# Mutating an antibody Fv against alpha-ribazole phosphatase

The binder, an antibody Fv, covers a surface of alpha-ribazole phosphatase from Selenomonadaceae that consists mostly of loops, with many polar and acidic side chains, beside a short stretch of helix. All structures here are predicted, and every change in binding is computed from them, not measured.

Target sequence: MVKVVFVRHGQTEWNVSGRYQGQSDVALSAAGLAQAEKLAAEFPVAKLDAIYASDLVRARVTAETVAQRFGLPVQLEPAFRELSFGDWEGLTYEEIVAAWPDAMRNFLAHPDILEVPNGESFPAVQQRALERLHELLAKHEGQTIMIAAHGAVLRTMLAAALHMPLQYLWSIRQFNTAVNIVRYDADGNPTVELLNSTAHLGELR

Starting design: VH: QVQLVQSGAEVKKPGASVKVSCKAFGYTFDSHKMHWVRQAPGQGLEWVGWILAAIGLTNYAQKFQGRVTMTRDTSISTAYMELSRLRSDDTAVYYCARRLNGSSGFAIWGQGTMVTVSS VL: DIQMTQSPSSVSASVGDRVTIACRASESIIDKLNWYQQRPGKAPQLLIYAASSLQSGVPSRFSGSGSGTDFTLTINSLQPEDFATYYCQQYLPPRWTFGGGTKLEIK

Structure prediction before any mutation:
């Protein structure tokens, strides 16, 4: 039995301006840093045995803030990087839909078949994230671990935990510093115990 | 089959402007960024900027802000780079280049356009 | 902007030698690094992307390694066609920068 606490990184300036980030290494905003402090102060589990994060700075710093409260090192994991948005990175929705209307339609309605120019597919992201997750589950039997990552990659893992087709992954909301808890049994069968919680933010919501 | 074909060599005087063209073949021009890279004789490569062909959005290296203008004509699949107020140190080969899907680097390059700035 | 420093600026070697070229970024670029080969009078050709991924059609004697700020291009068993100039390039948005180049010359 392994309990996994999945956390999305805090706010960045590109979240505020509506720009697609992907694997662009955008830092937390001042508000994002405050969200990470609130997450650490009101973390929903009393015990953590390990902390993992995407190696992108916004996820890493969010995890490091929690790690200070628990006295644990953050273990960096390229497997949990955000979906590479390729040529969409740094652009707004309006700019993307003007340049690639068919691809944006698929992003919204059929993410499972989306082809982002010079980017990754959602199935490929799901595959790399789940492969690493399963290795960590085998390593942490009887333990509680945290994984800090990003909006799209988290949705691919949560969709798998809900037995949900990738086509519908946008039905899962992930706010900045949102907390999700999934319990995996000895055979790797998931139970989602918490989804998209921002209870720690209080007035910062 | 993807190919970038550039305009011919140019000789200019200091203070003039030059406009280099890059015609694209074998792919949907509108759906991709076109990058420009220059190389002075005996020197290294220098990224100048990119243009997103579909909407004309540009991003320039800081060194070239205010002197470079990138445009395109989607009807003929052609990108342009114009450099103004030319100096002798703008003498270089100017390349257009693009990324290929599945790769993060410039896999496709034009043949280069020599621009010579001399009095 | 992120500055890229290559070393050495030139190296002399013989066919069959192993050569290592270094590239250092002024701040972390994670694995966002490309390597290019440029033969005299030709446009650059992509060798390595994402620090260690070999571009299609590039011989396996080329390899890349590193992350963060320190990166290495290695050429095992040099061939006559490998005598060229090599450039690293970071591609962390919003702006891209190249290293100064390393010229590989026949000894």
């Amino acid at each position: 039995m392994v309990k996994v606490v999945f956390v999305r990184h805090g706010q960045t300036e590109w979240n505020v301006s509506g720009r697609y980030q992907g694997q662009s290494d955008v830092a937390l905003s001042a508000a994002g840093l405050a969200q990470a402090e609130k997450l650490a102060a009101e973390f929903p589990v009393a015990k953590l045995d390990a902390i993992y994060a995407s190696d992108l700075v916004r996820a890493r710093v969010t995890a490091e803030t929690v790690a200070q409260r628990f006295g644990l090192p953050v273990q960096l994991e390229p497997a949990f990087r955000e979906l590479s948005f390729g040529d969409w990175e740094g652009l707004t929705y309006e700019e993307i839909v003007a340049a690639w209307p068919d691809a944006m339609r698929n992003f919204l309605a059929h993410p499972d078949i989306l082809e982002v120019p010079n980017g990754e597919s959602f199935p490929a992201v799901q595959q790399r994230a789940l492969e690493r997750l399963h290795e960590l589950l085998a390593k942490h039997e009887g333990q509680t671990i945290m994984i800090a990552a990003h909006g799209a990659v988290l949705r691919t893992m949560l969709a798998a935990a809900l037995h949900m087709p990738l086509q519908y992954l946008w039905s899962i909301r992930q706010f900045n510093t949102a907390v999700n808890i999934v319990r995996y049994d000895a055979d790797g069968n998931p139970t989602v115990e918490l989804l998209n919680s921002t209870a720690h933010l209080g007035e910062l919501r | 089959q993807v190919q970038l074909v550039q305009s011919g060599a140019e000789v200019k005087k200091p203070g003039a402007s030059v406009k280099v063209s890059c015609k694209a073949f074998g792919y949907t021009f509108d759906s991709h960024k076109m990058h420009w890279v220059r190389q002075a004789p005996g020197q290294g490569l220098e990224w100048v900027g990119w243009i997103l062909a579909a909407i004309g959005l540009t991003n320039y290296a800081q060194k070239f802000q205010g002197r470079v203008t990138m445009t395109r004509d989607t009807s003929i699949s052609t990108a342009y780079m114009e450099l103004s107020r030319l100096r002798s140190d703008d003498t270089a080969v100017y390349y257009c280049a693009r990324r290929l899907n599945g790769s993060s680097g410039f896999a496709i390059w034009g043949q280069g356009t020599m621009v010579t700035v001399s009095s | 902007d992120i500055q890229m420093t290559q070393s050495p600026s030139s190296v002399s070697a013989s066919v069959g030698d192993r050569v290592t070229i270094a590239c250092r970024a002024s701040e972390s670029i994670i694995d966002k690094l490309n390597w290019y080969q440029q033969r005299p009078g030709k446009a650059p050709q992509l060798l390595i992307y994402a620090a260690s991924s070999l571009q299609s059609g590039v011989p396996s004697r080329f390899s890349g390694s590193g992350s963060g700020t320190d990166f290495t291009l290695t050429i095992n068993s040099l061939q006559p066609e490998d005598f060229a100039t090599y450039y690293c390039q970071q591609y962390l948005p919003p702006r891209w920068t190249f290293g100064g180049g390393t010229k590989l010359e026949i000894k």

Binder residues carry the prefix H: (heavy chain) or L: (light chain), and target residues carry none. Numbering runs sequentially along each chain and follows no antibody scheme. Each candidate is built on, and compared with, the working design, meaning the best one so far.

## 1. Positions H:100, H:103 and L:93

The mutations are L to S at position H:100, S to Q at position H:103 and P to Q at position L:93. The original heavy-chain residues only graze N118, while the proline rests against S24. Predicted affinity matches that of the starting design, which remains the working design.

H:S100 and H:Q103 still only graze N118, and L:Q93 loses the S24 contact, suggesting that this contact contributes little.

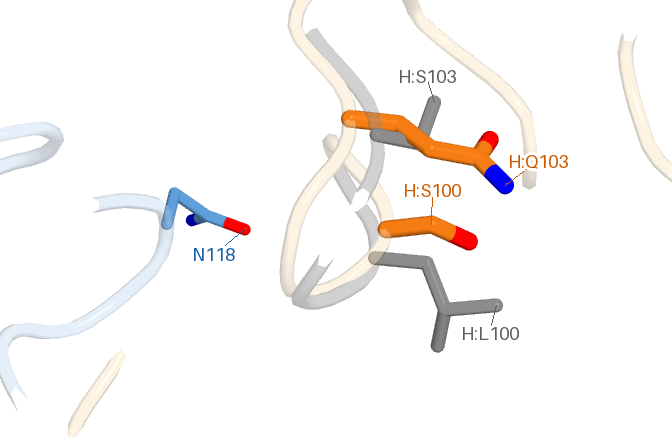
L to S at position H:100 and S to Q at position H:103 near N118, with old side chains in gray, new ones in orange and target residues in blue. Here and below, any dashes link polar atoms that lie close in one sampled model; a bond that most other predictions lack is treated as absent in the text.

## 2. Position H:106

The mutation F to W at position H:106 enlarges a CDR-H3 residue that has no stable contact with the target. It makes predicted binding weaker and is dropped.

The tryptophan makes no stable contact either, so the contacts do not explain the loss.

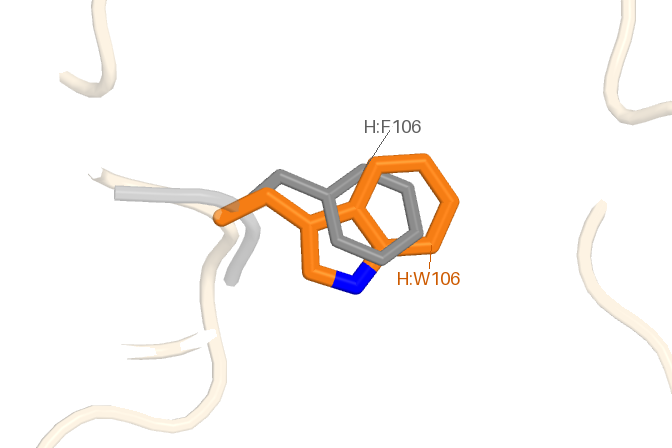
F to W at position H:106, with no target residue near enough to draw.

## 3. Positions H:31, H:55 and L:93

This candidate combines S to L at position H:31, I to V at position H:55 and P to Q at position L:93. The backbone of H:S31 hydrogen-bonds to W100, H:I55 lies against helix residues E95, A98 and A99, and L:P93 touches S24. The set is expected to weaken binding greatly and is discarded.

The model finds no reliable placement for the binder. The shorter valine may cover the helix less well, but its effect cannot be separated from the others.

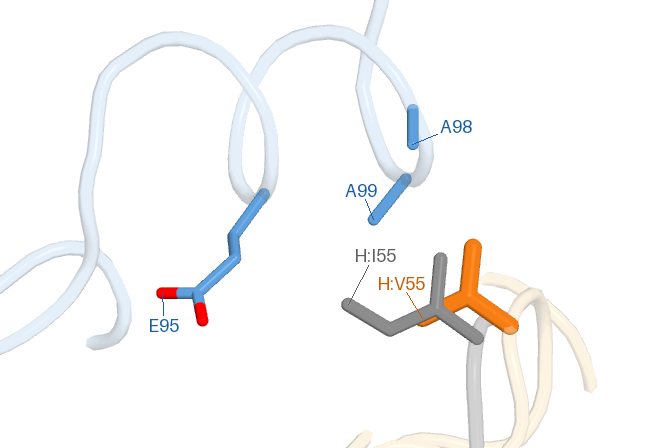
I to V at position H:55, with target residues E95, A98 and A99.

## 4. Positions H:103 and L:32

Here S to Y at position H:103 accompanies K to N at position L:32. The serine brushes N118, while the lysine lies along Q23 and hydrogen-bonds to it, close to the like charge of R81. The pair is predicted to leave the binder holding the target far less tightly, so the working design stands.

The bound arrangement is uncertain. Asparagine may be too short to lie along Q23, or the bulky tyrosine may fit poorly.

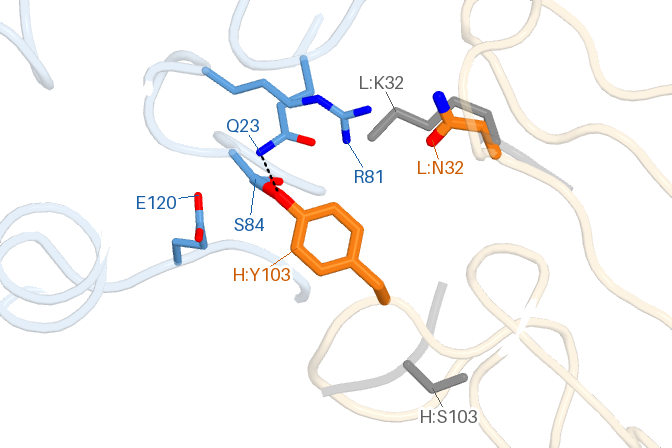
S to Y at position H:103 and K to N at position L:32, with target residues Q23, R81, S84 and E120.

## 5. Position H:101

The mutation N to Y at position H:101 replaces a CDR-H3 residue tied to N118 by hydrogen bonds involving the backbone of each partner. The model reports severely impaired binding, and the asparagine stays.

No dependable complex emerges. Since the mutation stands alone, a reasonable inference is that a large aromatic ring does not fit against the N118 loop.

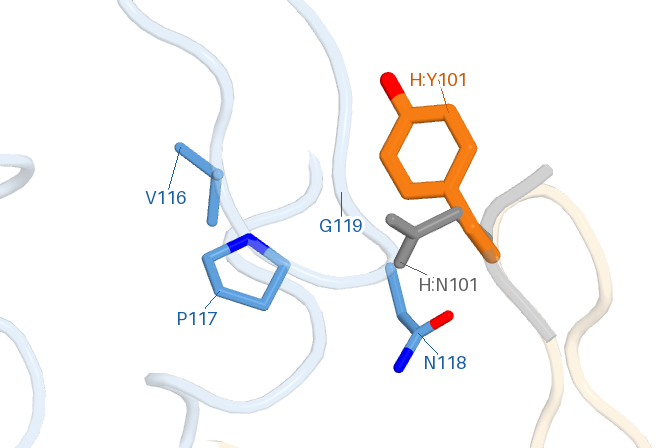
N to Y at position H:101, with target residues V116, P117, N118 and G119.

## 6. Positions H:33, H:55 and H:103

The mutations are K to G at position H:33, I to Y at position H:55 and S to N at position H:103. H:K33 presses against D87 and hydrogen-bonds to its backbone, H:I55 covers the helix, and H:S103 skims N118. For predicted binding, the combination is very harmful, and it is rejected.

The binder cannot be placed with confidence. Glycine removes the side chain that meets D87 and tyrosine may crowd the helix, so either could contribute.

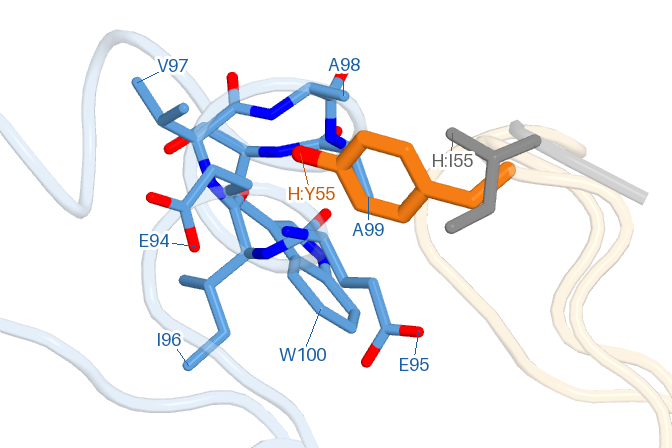
I to Y at position H:55, laid onto the earlier design's pose, with target residues E94 through W100.

## 7. Positions H:31, L:31 and L:92

This candidate carries S to L at position H:31, D to K at position L:31 and L to E at position L:92. H:S31 bonds to W100 through its backbone, L:D31 forms a salt bridge with R81, and L:L92 rests on D25. Computed affinity falls far below that of the working design, which is retained.

No trustworthy structure results. Charge repulsion is a plausible cause, since the mutations would put lysine beside R81 and glutamate beside D25, though neither is tested alone.

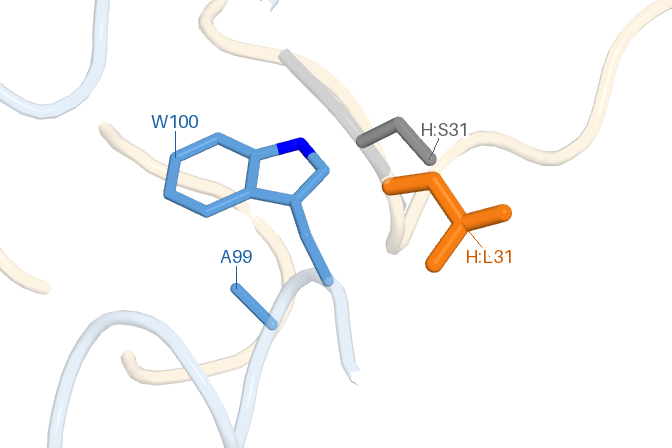
S to L at position H:31, with target residues A99 and W100.

## 8. Position L:30

The mutation I to L at position L:30 alters a CDR-L1 residue that sits against D25. It makes modelled binding stronger, and this candidate becomes the working design.

L:L30 contacts D55 instead. The two side chains are equal in size and both nonpolar, so the gain probably reflects shape, with leucine's more distant branch point fitting these loops better.

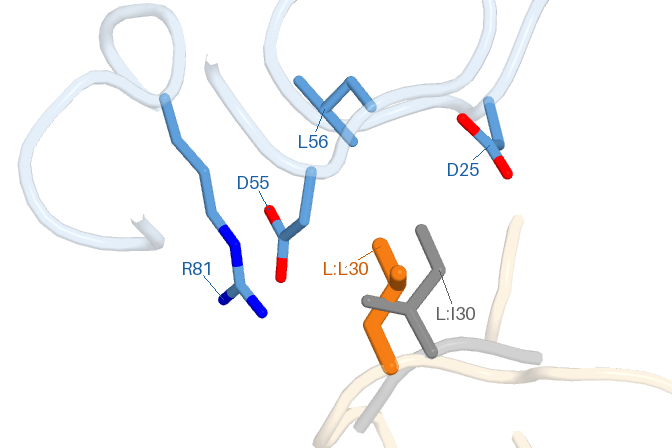
I to L at position L:30, with target residues D25, D55, L56 and R81.

## 9. Position L:32

The mutation K to L at position L:32 replaces the lysine that lies along Q23 and hydrogen-bonds to it near R81. It is expected to weaken binding sharply and is not kept.

The model settles on no clear binding arrangement. Any relief of repulsion from R81 is apparently insufficient, perhaps because a shorter, branched side chain cannot follow Q23 as a long, flexible one does.

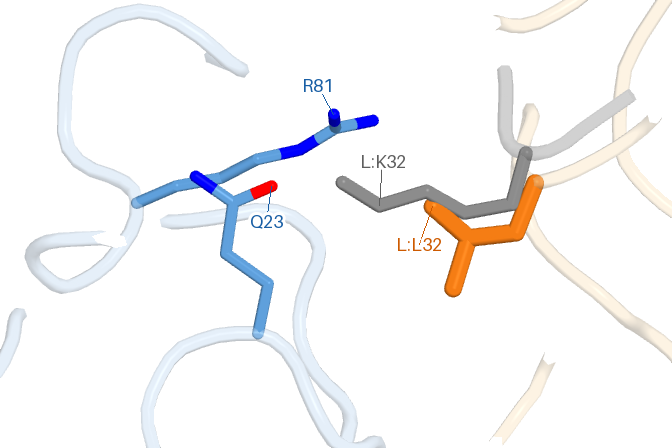
K to L at position L:32, with target residues Q23 and R81.

## 10. Positions H:31, H:101 and L:32

The mutations are S to M at position H:31, N to L at position H:101 and K to S at position L:32. The original residues hydrogen-bond to W100, N118 and Q23, respectively. By prediction, the binder is left gripping the target much less tightly, and the working design is unchanged.

New contacts cannot be assigned reliably. The result fits the sensitivity already seen at H:101 and L:32 without singling out a cause.

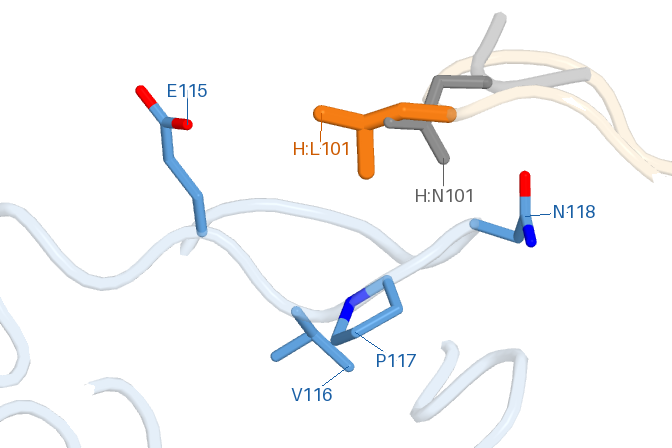
N to L at position H:101, with target residues E115, V116, P117 and N118.

## 11. Position H:101

The mutation N to D at position H:101 exchanges the amide residue bonded to N118 for an acid of similar shape. The model reports essentially unaltered binding, and the working design keeps asparagine.

H:D101 makes only glancing contact with N118. Losing the hydrogen bonds at so little cost suggests that a compact, polar side chain matters more here than those particular bonds.

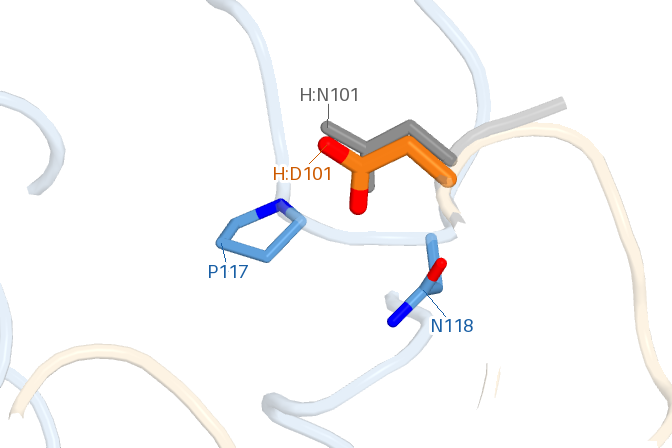
N to D at position H:101, with target residues P117 and N118.

## 12. Positions H:31 and L:94

This candidate pairs S to K at position H:31 with P to I at position L:94. The serine's backbone bonds to W100, and the proline has no lasting target contact. For computed binding, the pair is beneficial, and both mutations are carried forward.

H:K31 preserves the backbone bond, while L:I94 reaches W14. The added nonpolar contact may help, as may a positive charge near an acidic surface, but their shares are unknown.

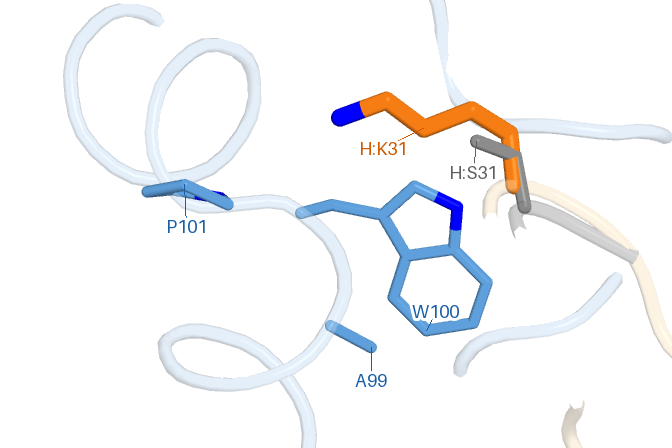
S to K at position H:31, with target residues A99, W100 and P101.

## 13. Positions H:30, H:32 and L:32

The mutations are D to T at position H:30, H to Y at position H:32 and K to M at position L:32. Neither heavy-chain residue engages the target steadily, while the lysine bonds to Q23 near R81. Predicted affinity rises above that of the working design, and all three mutations are adopted.

H:Y32 lies against P117 and N118, H:T30 makes no stable contact, and neighboring H:K33 gains a hydrogen bond from its backbone to D87. L:M32 still rests on Q23, without the hydrogen bond or the like charge beside R81. Its long, unbranched chain may preserve a fit that leucine cannot, although the gain could equally come from the tyrosine.

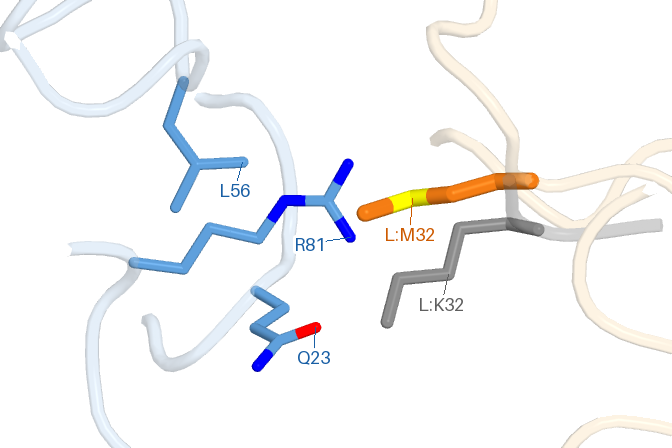
K to M at position L:32, with target residues Q23, L56 and R81.

## 14. Positions H:57, H:99 and L:92

This candidate combines L to Y at position H:57, R to S at position H:99 and L to Y at position L:92. H:L57 touches E95 and L:L92 touches D25. H:R99 leans on N118, though its initial salt bridge with D87 is now absent. The mutations make predicted binding much weaker and are set aside.

H:Y57 retains the E95 contact, and L:Y92 adds a hydrogen bond to D25, but H:S99 scarcely reaches N118. Losing the long arginine is a plausible cause, though the larger tyrosines may also carry a cost.

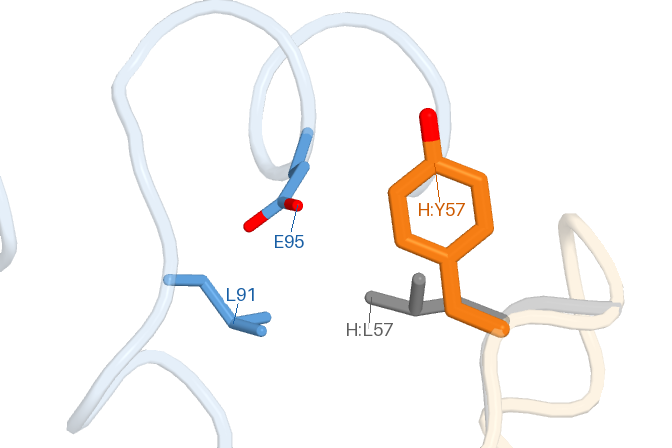
L to Y at position H:57, with target residues L91 and E95.

## 15. Positions H:53, L:53 and L:93

The mutations are A to P at position H:53, S to N at position L:53 and P to T at position L:93. In the working design, none of these residues contacts the target consistently. The set is expected to improve binding and enters the working design.

The new residues also lack stable contacts, and L:I94 loses its contact with W14. The contacts therefore do not explain the gain, although adding one proline and removing another could alter loop shape.

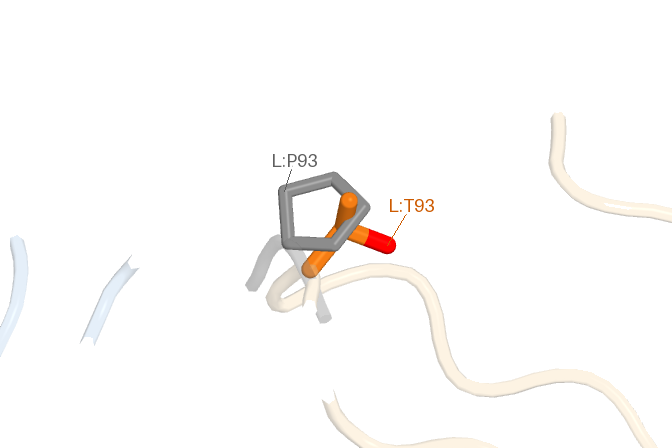
P to T at position L:93, with no target residue near enough to draw.

## The final design

Candidate 15 is the best overall, with predicted binding far stronger than at the start and a confidently modelled interface. It accumulates the mutations of candidates 8, 12, 13 and 15.

Final design: VH: QVQLVQSGAEVKKPGASVKVSCKAFGYTFTKYKMHWVRQAPGQGLEWVGWILPAIGLTNYAQKFQGRVTMTRDTSISTAYMELSRLRSDDTAVYYCARRLNGSSGFAIWGQGTMVTVSS VL: DIQMTQSPSSVSASVGDRVTIACRASESILDMLNWYQQRPGKAPQLLIYAASNLQSGVPSRFSGSGSGTDFTLTINSLQPEDFATYYCQQYLTIRWTFGGGTKLEIK

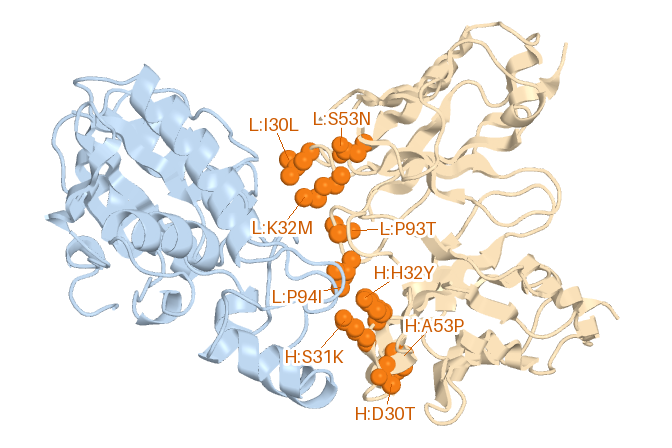
The whole final complex, with the target in pale blue, the binder in pale orange and side chains that differ from the start as orange spheres.

## What this target wants from a binder

On the heavy chain, the predictions favor a design with aliphatic residues at H:52, H:54, H:55 and H:57 over the helix and W100, and lysine at H:33 against D87. The P117 and N118 loop is met by H:K31, aromatic H:Y32, long H:R99 and a compact polar residue, asparagine or aspartate, at H:101. On the light chain, they favor leucine at L:30 against D55, an acid at L:31 opposite R81, a long unbranched side chain at L:32 along Q23, and leucine at L:92 against D25. Several of these preferences rest on grouped mutations, and H:52 and H:54 are never varied.

The predictions argue most directly against tyrosine at H:101, leucine at L:32 and tryptophan at H:106, each tested alone. Less directly, they disfavor shortening H:K33 or H:R99 and introducing like charges beside R81 or D25.